The target was the quinol monooxygenase YgiN from Nannocystis: MTTAHDHVHVVATLQAHPDHVAELAALLGELARTSRKQPGNLRFDVHQQSSNPNQLITIEHWDGPASVDAHMTSPHVGEVLGKLGPLLAAPPQIVRYSQIA

The starting binder was a nanobody: QLQLVESGGGLVQAGGSLRLSCTASGFSLNSGWFRQGPGKEREFVASIENVVGTTNYADSVKGRFTISRDNAKNTLYLQMNSLKSEDTAVYYCAAKLVDGPEDVSDEESYDYWGKGTRVTVSS

The predicted pose of the binder on its target:
């Protein structure tokens, strides 16, 4: 059993080329569905920025560092992230957070 | 944990070519090659951002070395051409899993390292 102090939250920020927003959204949706089945995943949602439709983010919650590390190094995630490059206008930002409030 | 295993090192004549490989156990946001020659500090060789493909090279290898990646195999390559005796070193693969490094040439920006592969360039 893990505690809230061990949990990891992840925000990934993805800047789509305008012509590829729908394709990026579909690919991230597929990733979300697969990721929710991974051991230790507590949340995996994809959101579009309200004023900039070309920016999508993931909002993720994992029960500990080992679970997010296993996810990020899995062959499936690597395959999906490899497909993102042609769709993006800039390198993705993938940042880990600890909950403090 | 991300594991990195280098291969492809060996003895090569000056002017020759060699290709190094680094097989990773999974994805990382940034990858790079560093090297340590006899009696020297470890130095930056090349880096690649693994999603969009931005590359950087140390001045001493520009035009001679090419970094590349095969995303399907999680494998990083370093093609080394026109080798010189000063390229003799142990070559290390390095990776940053997330939060791309602010300075790709700084070894402290990388969290995971291979054990290295030796390259010797003979006259």
């Amino acid at each position: 059993m893990t505690t809230a102090h061990d949990h990891v939250h992840v925000v990934a920020t993805l800047q789509a080329h305008p012509d590829h927003v729908a394709e990026l959204a579909a690919l991230l949706g597929e990733l979300a569905r697969t990721s929710r089945k991974q051991p230790g995943n507590l949340r995996f949602d994809v959101h579009q920025q309200s004023s900039n439709p070309n920016q999508l983010i993931t909002i993720e919650h994992w029960d500990g560092p080992a679970s997010v590390d296993a996810h990020m190094t899995s062959p499936h995630v690597g395959e999906v992230l490899g497909k993102l490059g042609p769709l993006l206008a800039a390198p993705p930002q993938i940042v880990r957070y600890s909950q403090i409030a | 944990q991300l594991q990195l295993v280098e291969s492809g090192g060996g003895l090569v004549q000056a002017g020759g070519s060699l290709r190094l490989s680094c097989t990773a156990s999974g994805f990382s946001l940034n990858s790079g090659w560093f090297r340590q020659g006899p009696g020297k500090e470890r130095e930056f060789v090349a880096s690649i951002e693994n999603v969009v493909g931005t590359t950087n090279y140390a001045d001493s290898v520009k035009g001679r070395f090419t970094i590349s990646r095969d995303n399907a195999k999680n494998t990083l390559y370093l093609q080394m051409n026109s080798l010189k005796s000063e390229d003799t070193a142990v070559y290390y693969c390095a990776a940053k899993l997330v939060d791309g490094p602010e300075d790709v040439s700084d070894e402290e920006s990388y969290d995971y390292w291979g054990k290295g592969t030796r390259v010797t360039v003979s006259s």

The site spanned a helical stretch of the target, a loop containing Pro91 and Pro92, and the strand that followed. At the outset, binder Leu2 and Phe27 lay against the helical stretch, Glu49, Val51 and Val52 met the loop, and Val98 and Asp99 ran along the strand. Numbering is sequential along each chain and follows no antibody scheme. All structures and effects on binding were computed, so they are plausible estimates rather than measurements.

## Round 1: Position 29

The first mutation changed binder leucine 29 to asparagine. The leucine had only grazed target Pro92. Against the target, the variant was predicted to perform worse than the starting design. It could not be placed with confidence, so the leucine may have supported its own loop in a way that a polar residue could not.

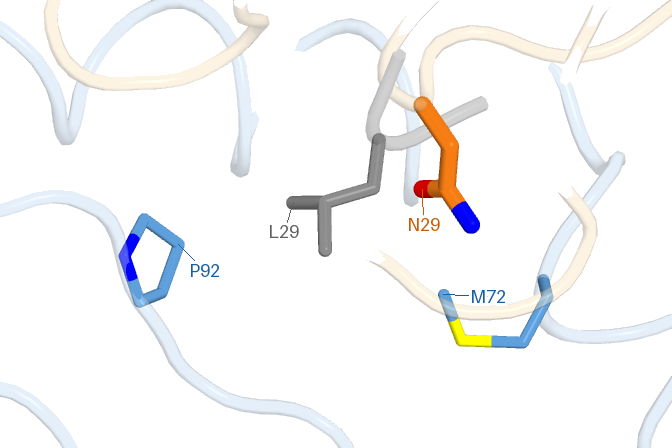
Leucine 29 to asparagine, laid onto the earlier pose, with the old side chain gray, the new one orange and target Met72 and Pro92 blue. These views use one predicted model apiece and draw its polar contacts as dashes; the discussion ignores those that don't recur across predictions.

## Round 2: Position 49

Binder Glu49 rested against target Pro91. Mutating glutamate 49 to arginine gave a worse predicted binder, with no reliable pose. The reversed charge or the longer side chain may have been responsible.

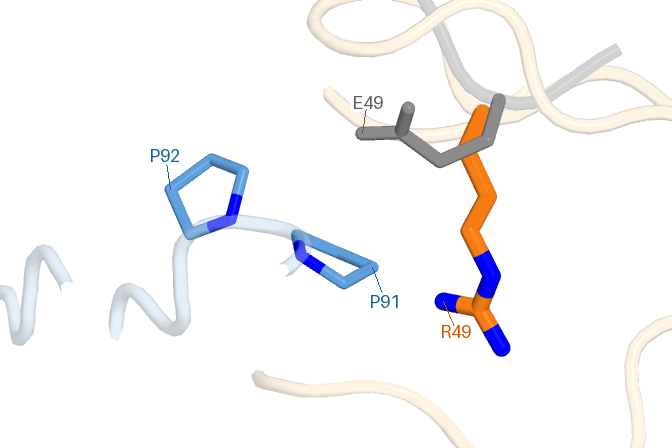
Glutamate 49 to arginine, beside target Pro91 and Pro92.

## Round 3: Positions 29 and 49

This round combined leucine 29 to tyrosine with glutamate 49 to leucine, replacing the residues beside target Pro92 and Pro91. Predicted affinity diminished, and the starting sequence remained the working design. The pose was again uncertain, leaving no contacts to explain the result.

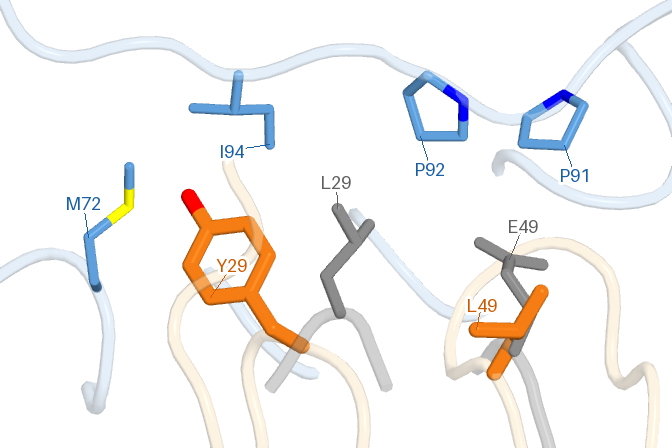
Leucine 29 to tyrosine and glutamate 49 to leucine, with target Met72, Pro91, Pro92 and Ile94.

## Round 4: Position 98

The mutation of valine 98 to threonine altered a residue lying against target Ile94 and Arg96. The variant was predicted to perform better than the working design and replaced it.

Threonine kept both contacts and added a hydrogen bond to Arg96, while binder Leu97 gained contact with target Asp69. Threonine has nearly the shape of valine, so it probably supplied a polar partner without disturbing the fit.

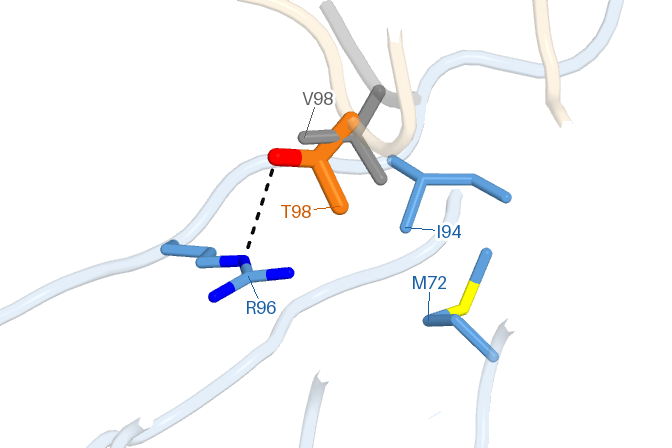
Valine 98 to threonine, with target Met72, Ile94 and Arg96.

## Round 5: Positions 97 and 98

Leucine 97 to proline was paired with threonine 98 to alanine. The leucine had touched target Asp69 and Thr73, and the threonine Ile94 and Arg96. The result was a worse binder in the prediction.

Proline made no lasting contact, alanine only brushed the strand, and binder Asp99 lost a hydrogen bond to target Ile94. Lost packing and proline's constraint on the backbone could each have contributed.

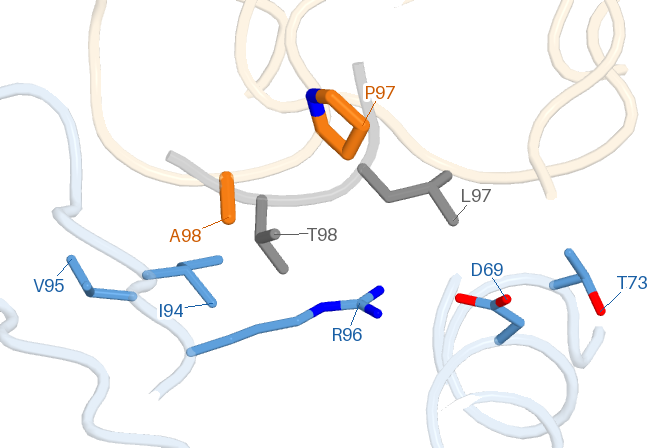
Leucine 97 to proline and threonine 98 to alanine, with target Asp69, Thr73, Ile94 and Arg96.

## Round 6: Positions 30, 49 and 99

Three mutations came together: asparagine 30 to valine, glutamate 49 to aspartate and aspartate 99 to serine. Asn30 had no steady partner, Glu49 touched target Pro91, and Asp99 touched target Gln93 and hydrogen-bonded to the Ile94 backbone. Predicted affinity improved greatly over the working design, and all three were carried forward.

Ser99 kept the backbone pairing with Ile94 and bonded to the backbone of target Pro92. Asp49 stayed on Pro91, and Val30 remained unengaged. Binder Phe27 gained a backbone hydrogen bond with target Thr73, although Thr98 lost its Ile94 contact and its bond to Arg96. A small hydroxyl may have suited the strand edge better than a carboxylate, but no mutation was tested alone.

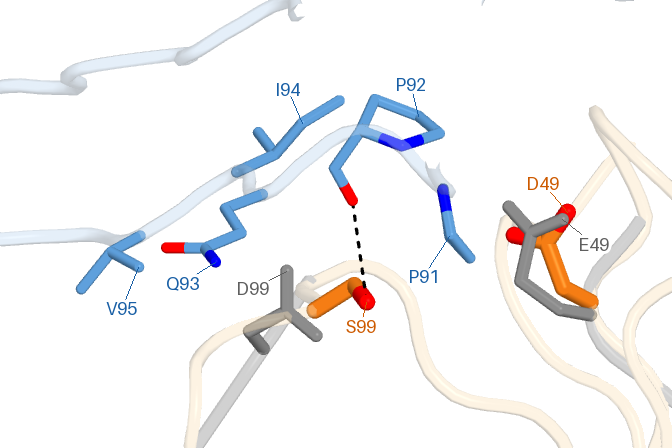
Aspartate 99 to serine and glutamate 49 to aspartate, along target Pro91 to Val95.

## Round 7: Position 29

Binder Leu29 now lay against target Met72 and Ile94, and the mutation was leucine 29 to isoleucine. The variant was predicted to perform on par with the working design and was not kept. Isoleucine touched the same two residues, suggesting that either branching pattern fitted.

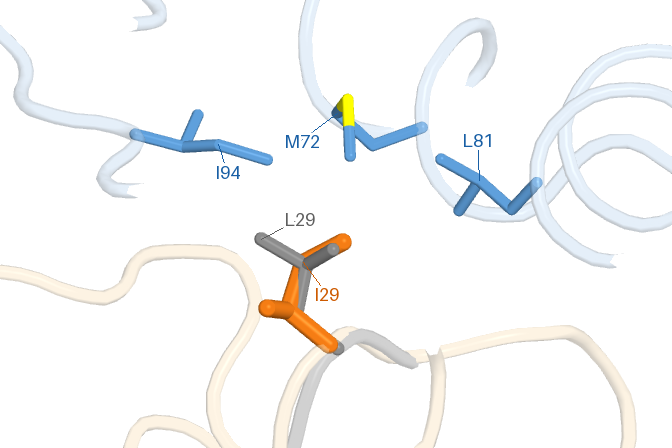
Leucine 29 to isoleucine, with target Met72, Leu81 and Ile94.

## Round 8: Position 97

Binder Leu97 contacted target Asp69, Met72 and Thr73. Changing leucine 97 to phenylalanine gave a far worse predicted binder.

The ring kept Met72 and Thr73 but lost Asp69, and binder Phe27 lost both its packing and its backbone bond at Thr73. The rigid ring probably disturbed its neighbours' fit on the helix.

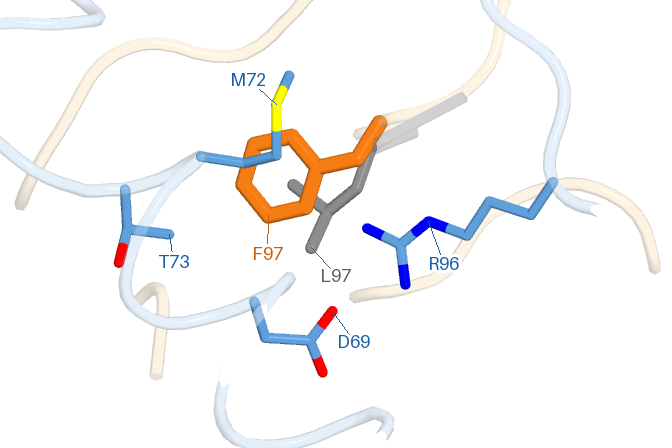
Leucine 97 to phenylalanine, with target Asp69, Met72, Thr73 and Arg96.

## Round 9: Position 101

The mutation of proline 101 to glycine replaced a residue that skimmed target Gln93. Computed affinity was about the same, and the working design stood. Glycine made no steady contact and, despite some shifts elsewhere, the position appeared to contribute little.

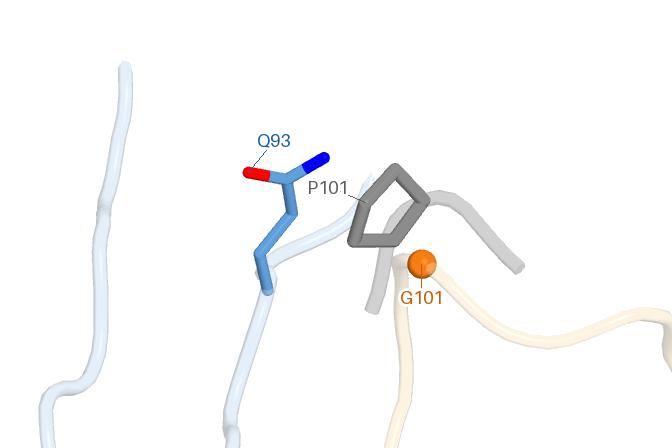
Proline 101 to glycine, near target Gln93.

## Round 10: Positions 27, 97 and 100

This round combined phenylalanine 27 to proline, leucine 97 to isoleucine and glycine 100 to arginine. On the target, Phe27 had covered Met72, Thr73, Gly78 and Leu81, Leu97 had met Asp69, Met72 and Thr73, and Gly100 had brushed the strand. The variant was predicted to perform worse than the working design.

Pro27 reached target Ser74 but gave up Met72, Leu81 and the backbone bond to Thr73. Ile97 lost Thr73, and Arg100 scarcely reached target Val95. Poorer coverage of the helices was a likely cause, though the mutations could not be separated.

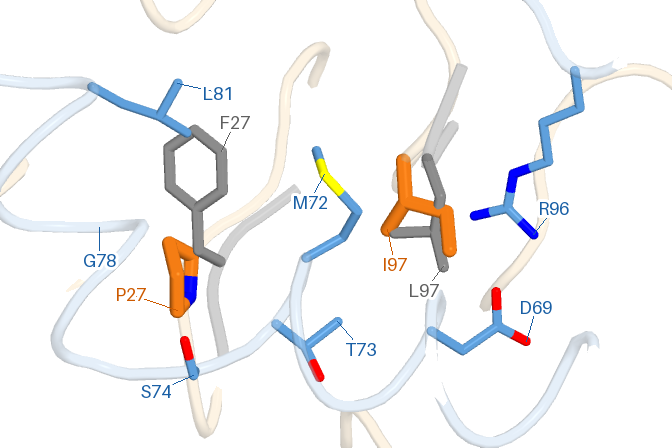
Phenylalanine 27 to proline and leucine 97 to isoleucine, with target Asp69, Met72, Thr73, Ser74, Gly78 and Leu81.

## Round 11: Positions 27 and 98

Phenylalanine 27 to tryptophan came with threonine 98 to tryptophan. Phe27 lay across the helical stretch, while Thr98 touched only target Arg96. The pair gave a better predicted binder, which became the working design.

Trp98 reached target Val10, Val68, Met72, Ile94 and Arg96, bridging strands and helix. Trp27 retained Met72, Gly78 and Leu81 but lost Thr73. The large indole at position 98 probably filled a mostly hydrophobic space that threonine had left open.

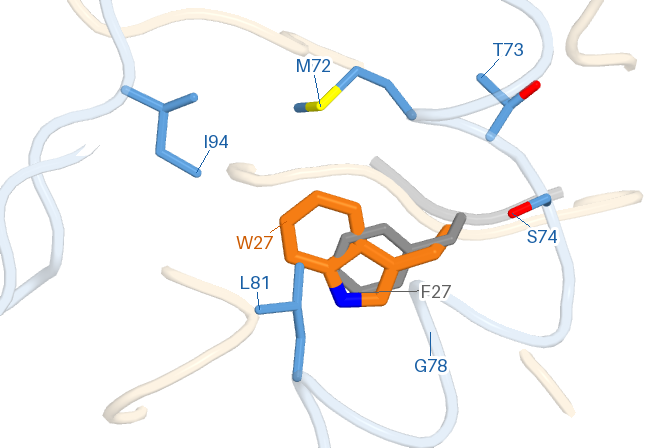
Phenylalanine 27 to tryptophan, with target Met72, Thr73, Gly78 and Leu81.

## Round 12: Position 98

Mutating tryptophan 98 to threonine replaced that bridging residue while leaving binder Trp27 in place. Predicted affinity diminished versus the working design. Threonine touched only target Arg96. This single change showed that Trp98 mattered in the model, presumably through the surface it buried, but left the value of Trp27 unsettled.

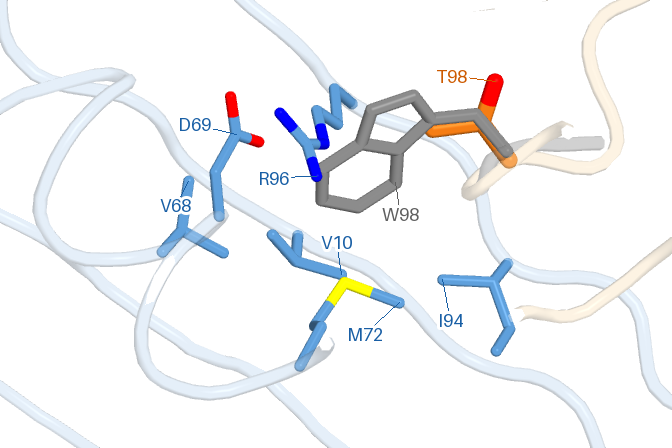
Tryptophan 98 to threonine, with target Val10, Val68, Met72, Ile94 and Arg96.

## Round 13: Position 97

The next mutation was leucine 97 to histidine, at a residue then resting on target Thr73. Against the target, the variant was expected to perform worse than the working design. Histidine also touched Thr73, so the contacts did not explain the loss. As with phenylalanine, a flat ring may have fitted less well than leucine.

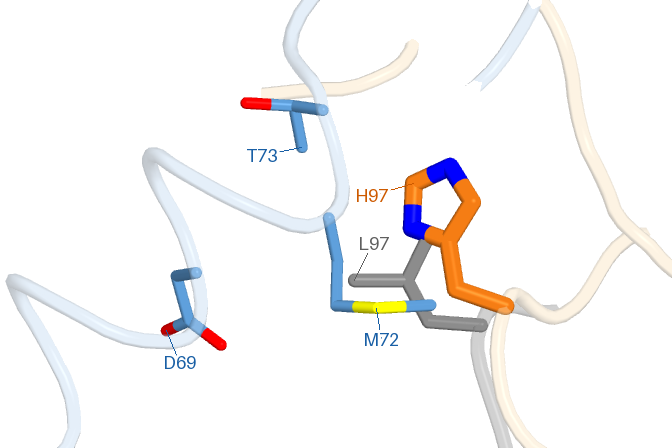
Leucine 97 to histidine, with target Asp69, Met72 and Thr73.

## Round 14: Positions 26 and 52

Binder Gly26 had grazed target Thr73, and Val52 had leaned on target Pro91. Together, glycine 26 to leucine and valine 52 to glutamine gave a worse modelled binder.

Leu26 packed against Thr73, and Gln52 hydrogen-bonded to the backbones of target Gly85 and Leu88, while binder Tyr112 lost a hydrogen bond to target Asp69. The added contacts perhaps failed to repay that loss, the removal of a flexible glycine or the cost of stripping water from glutamine.

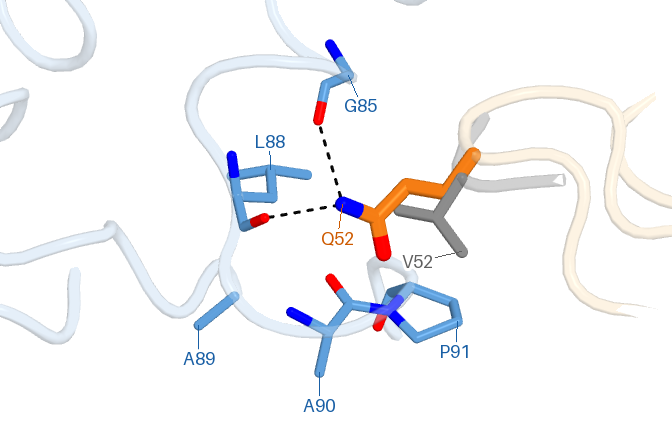
Valine 52 to glutamine, with target Gly85 and Leu88 to Pro91.

## Round 15: Positions 49, 52 and 99

The mutations were aspartate 49 to glutamate, valine 52 to glutamate and serine 99 to threonine. Asp49 had brushed target Pro91, Val52 had rested on it, and Ser99 had engaged target Gln93 and Ile94. Predicted affinity diminished sharply versus the working design.

The contacts hardly changed and offered no explanation: Thr99 kept both hydrogen bonds and added target Val95. Placing a second carboxylate by the nonpolar loop was one possible cost.

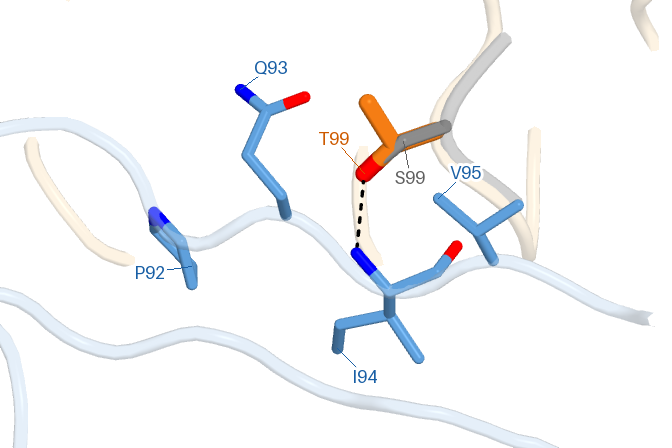
Serine 99 to threonine, along target Pro92 to Val95.

## Round 16: Positions 27 and 98

Tryptophan 27 to phenylalanine accompanied tryptophan 98 to aspartate. Trp27 had covered target Met72, Gly78 and Leu81, and Trp98 had bridged strands and helix. The variant was predicted to perform worse than the working design.

Phe27 regained its backbone bond with target Thr73, but Asp98 hardly reached Ile94 or Arg96. Any attraction to the arginine apparently could not replace the indole's packing.

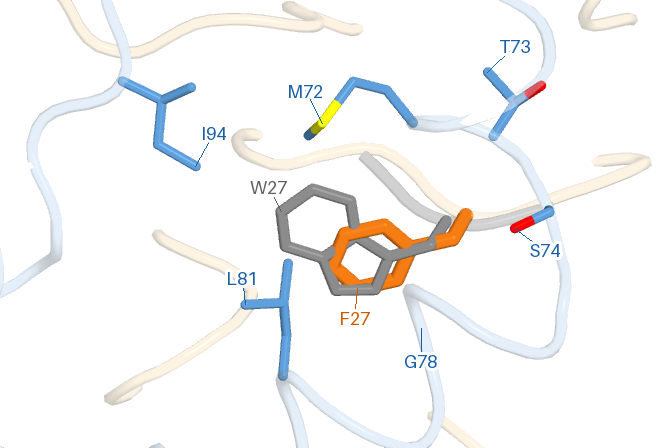
Tryptophan 27 to phenylalanine, with target Met72, Thr73, Gly78 and Leu81.

## The final design and the site's preferences

The best design emerged in round 11 and was predicted to bind far better than the start. It carried Trp27, Val30, Asp49, Trp98 and Ser99: QLQLVESGGGLVQAGGSLRLSCTASGWSLVSGWFRQGPGKEREFVASIDNVVGTTNYADSVKGRFTISRDNAKNTLYLQMNSLKSEDTAVYYCAAKLWSGPEDVSDEESYDYWGKGTRVTVSS

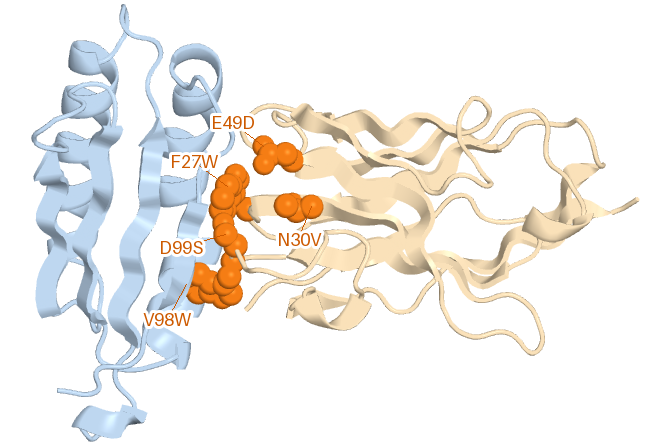
The final complex, with the target pale blue, the binder pale orange and side chains that differ from the start as orange spheres.

The predictions favored a largely hydrophobic interface with hydrogen bonds along the target's strand. The clearest preferences were for tryptophan at binder position 98, among target Val10, Val68, Met72, Ile94 and Arg96, and for leucine at 97, against target Thr73. The best designs also had an aromatic residue at 27 over target Met72, Gly78 and Leu81, serine at 99 paired with the Ile94 backbone, and aspartate at 49 and valine at 52 beside Pro91, although these choices rested on combined mutations. Leucine and isoleucine served about equally at 29. Binder Leu2, Val51 and Tyr112 completed the interface but were never varied.

The predictions disfavored aromatic rings at binder position 97, small or acidic residues in place of Trp98, asparagine at 29 and arginine at 49. Less certainly, they also disfavored proline at 27 or 97 and polar or charged side chains at 52, even when these added hydrogen bonds.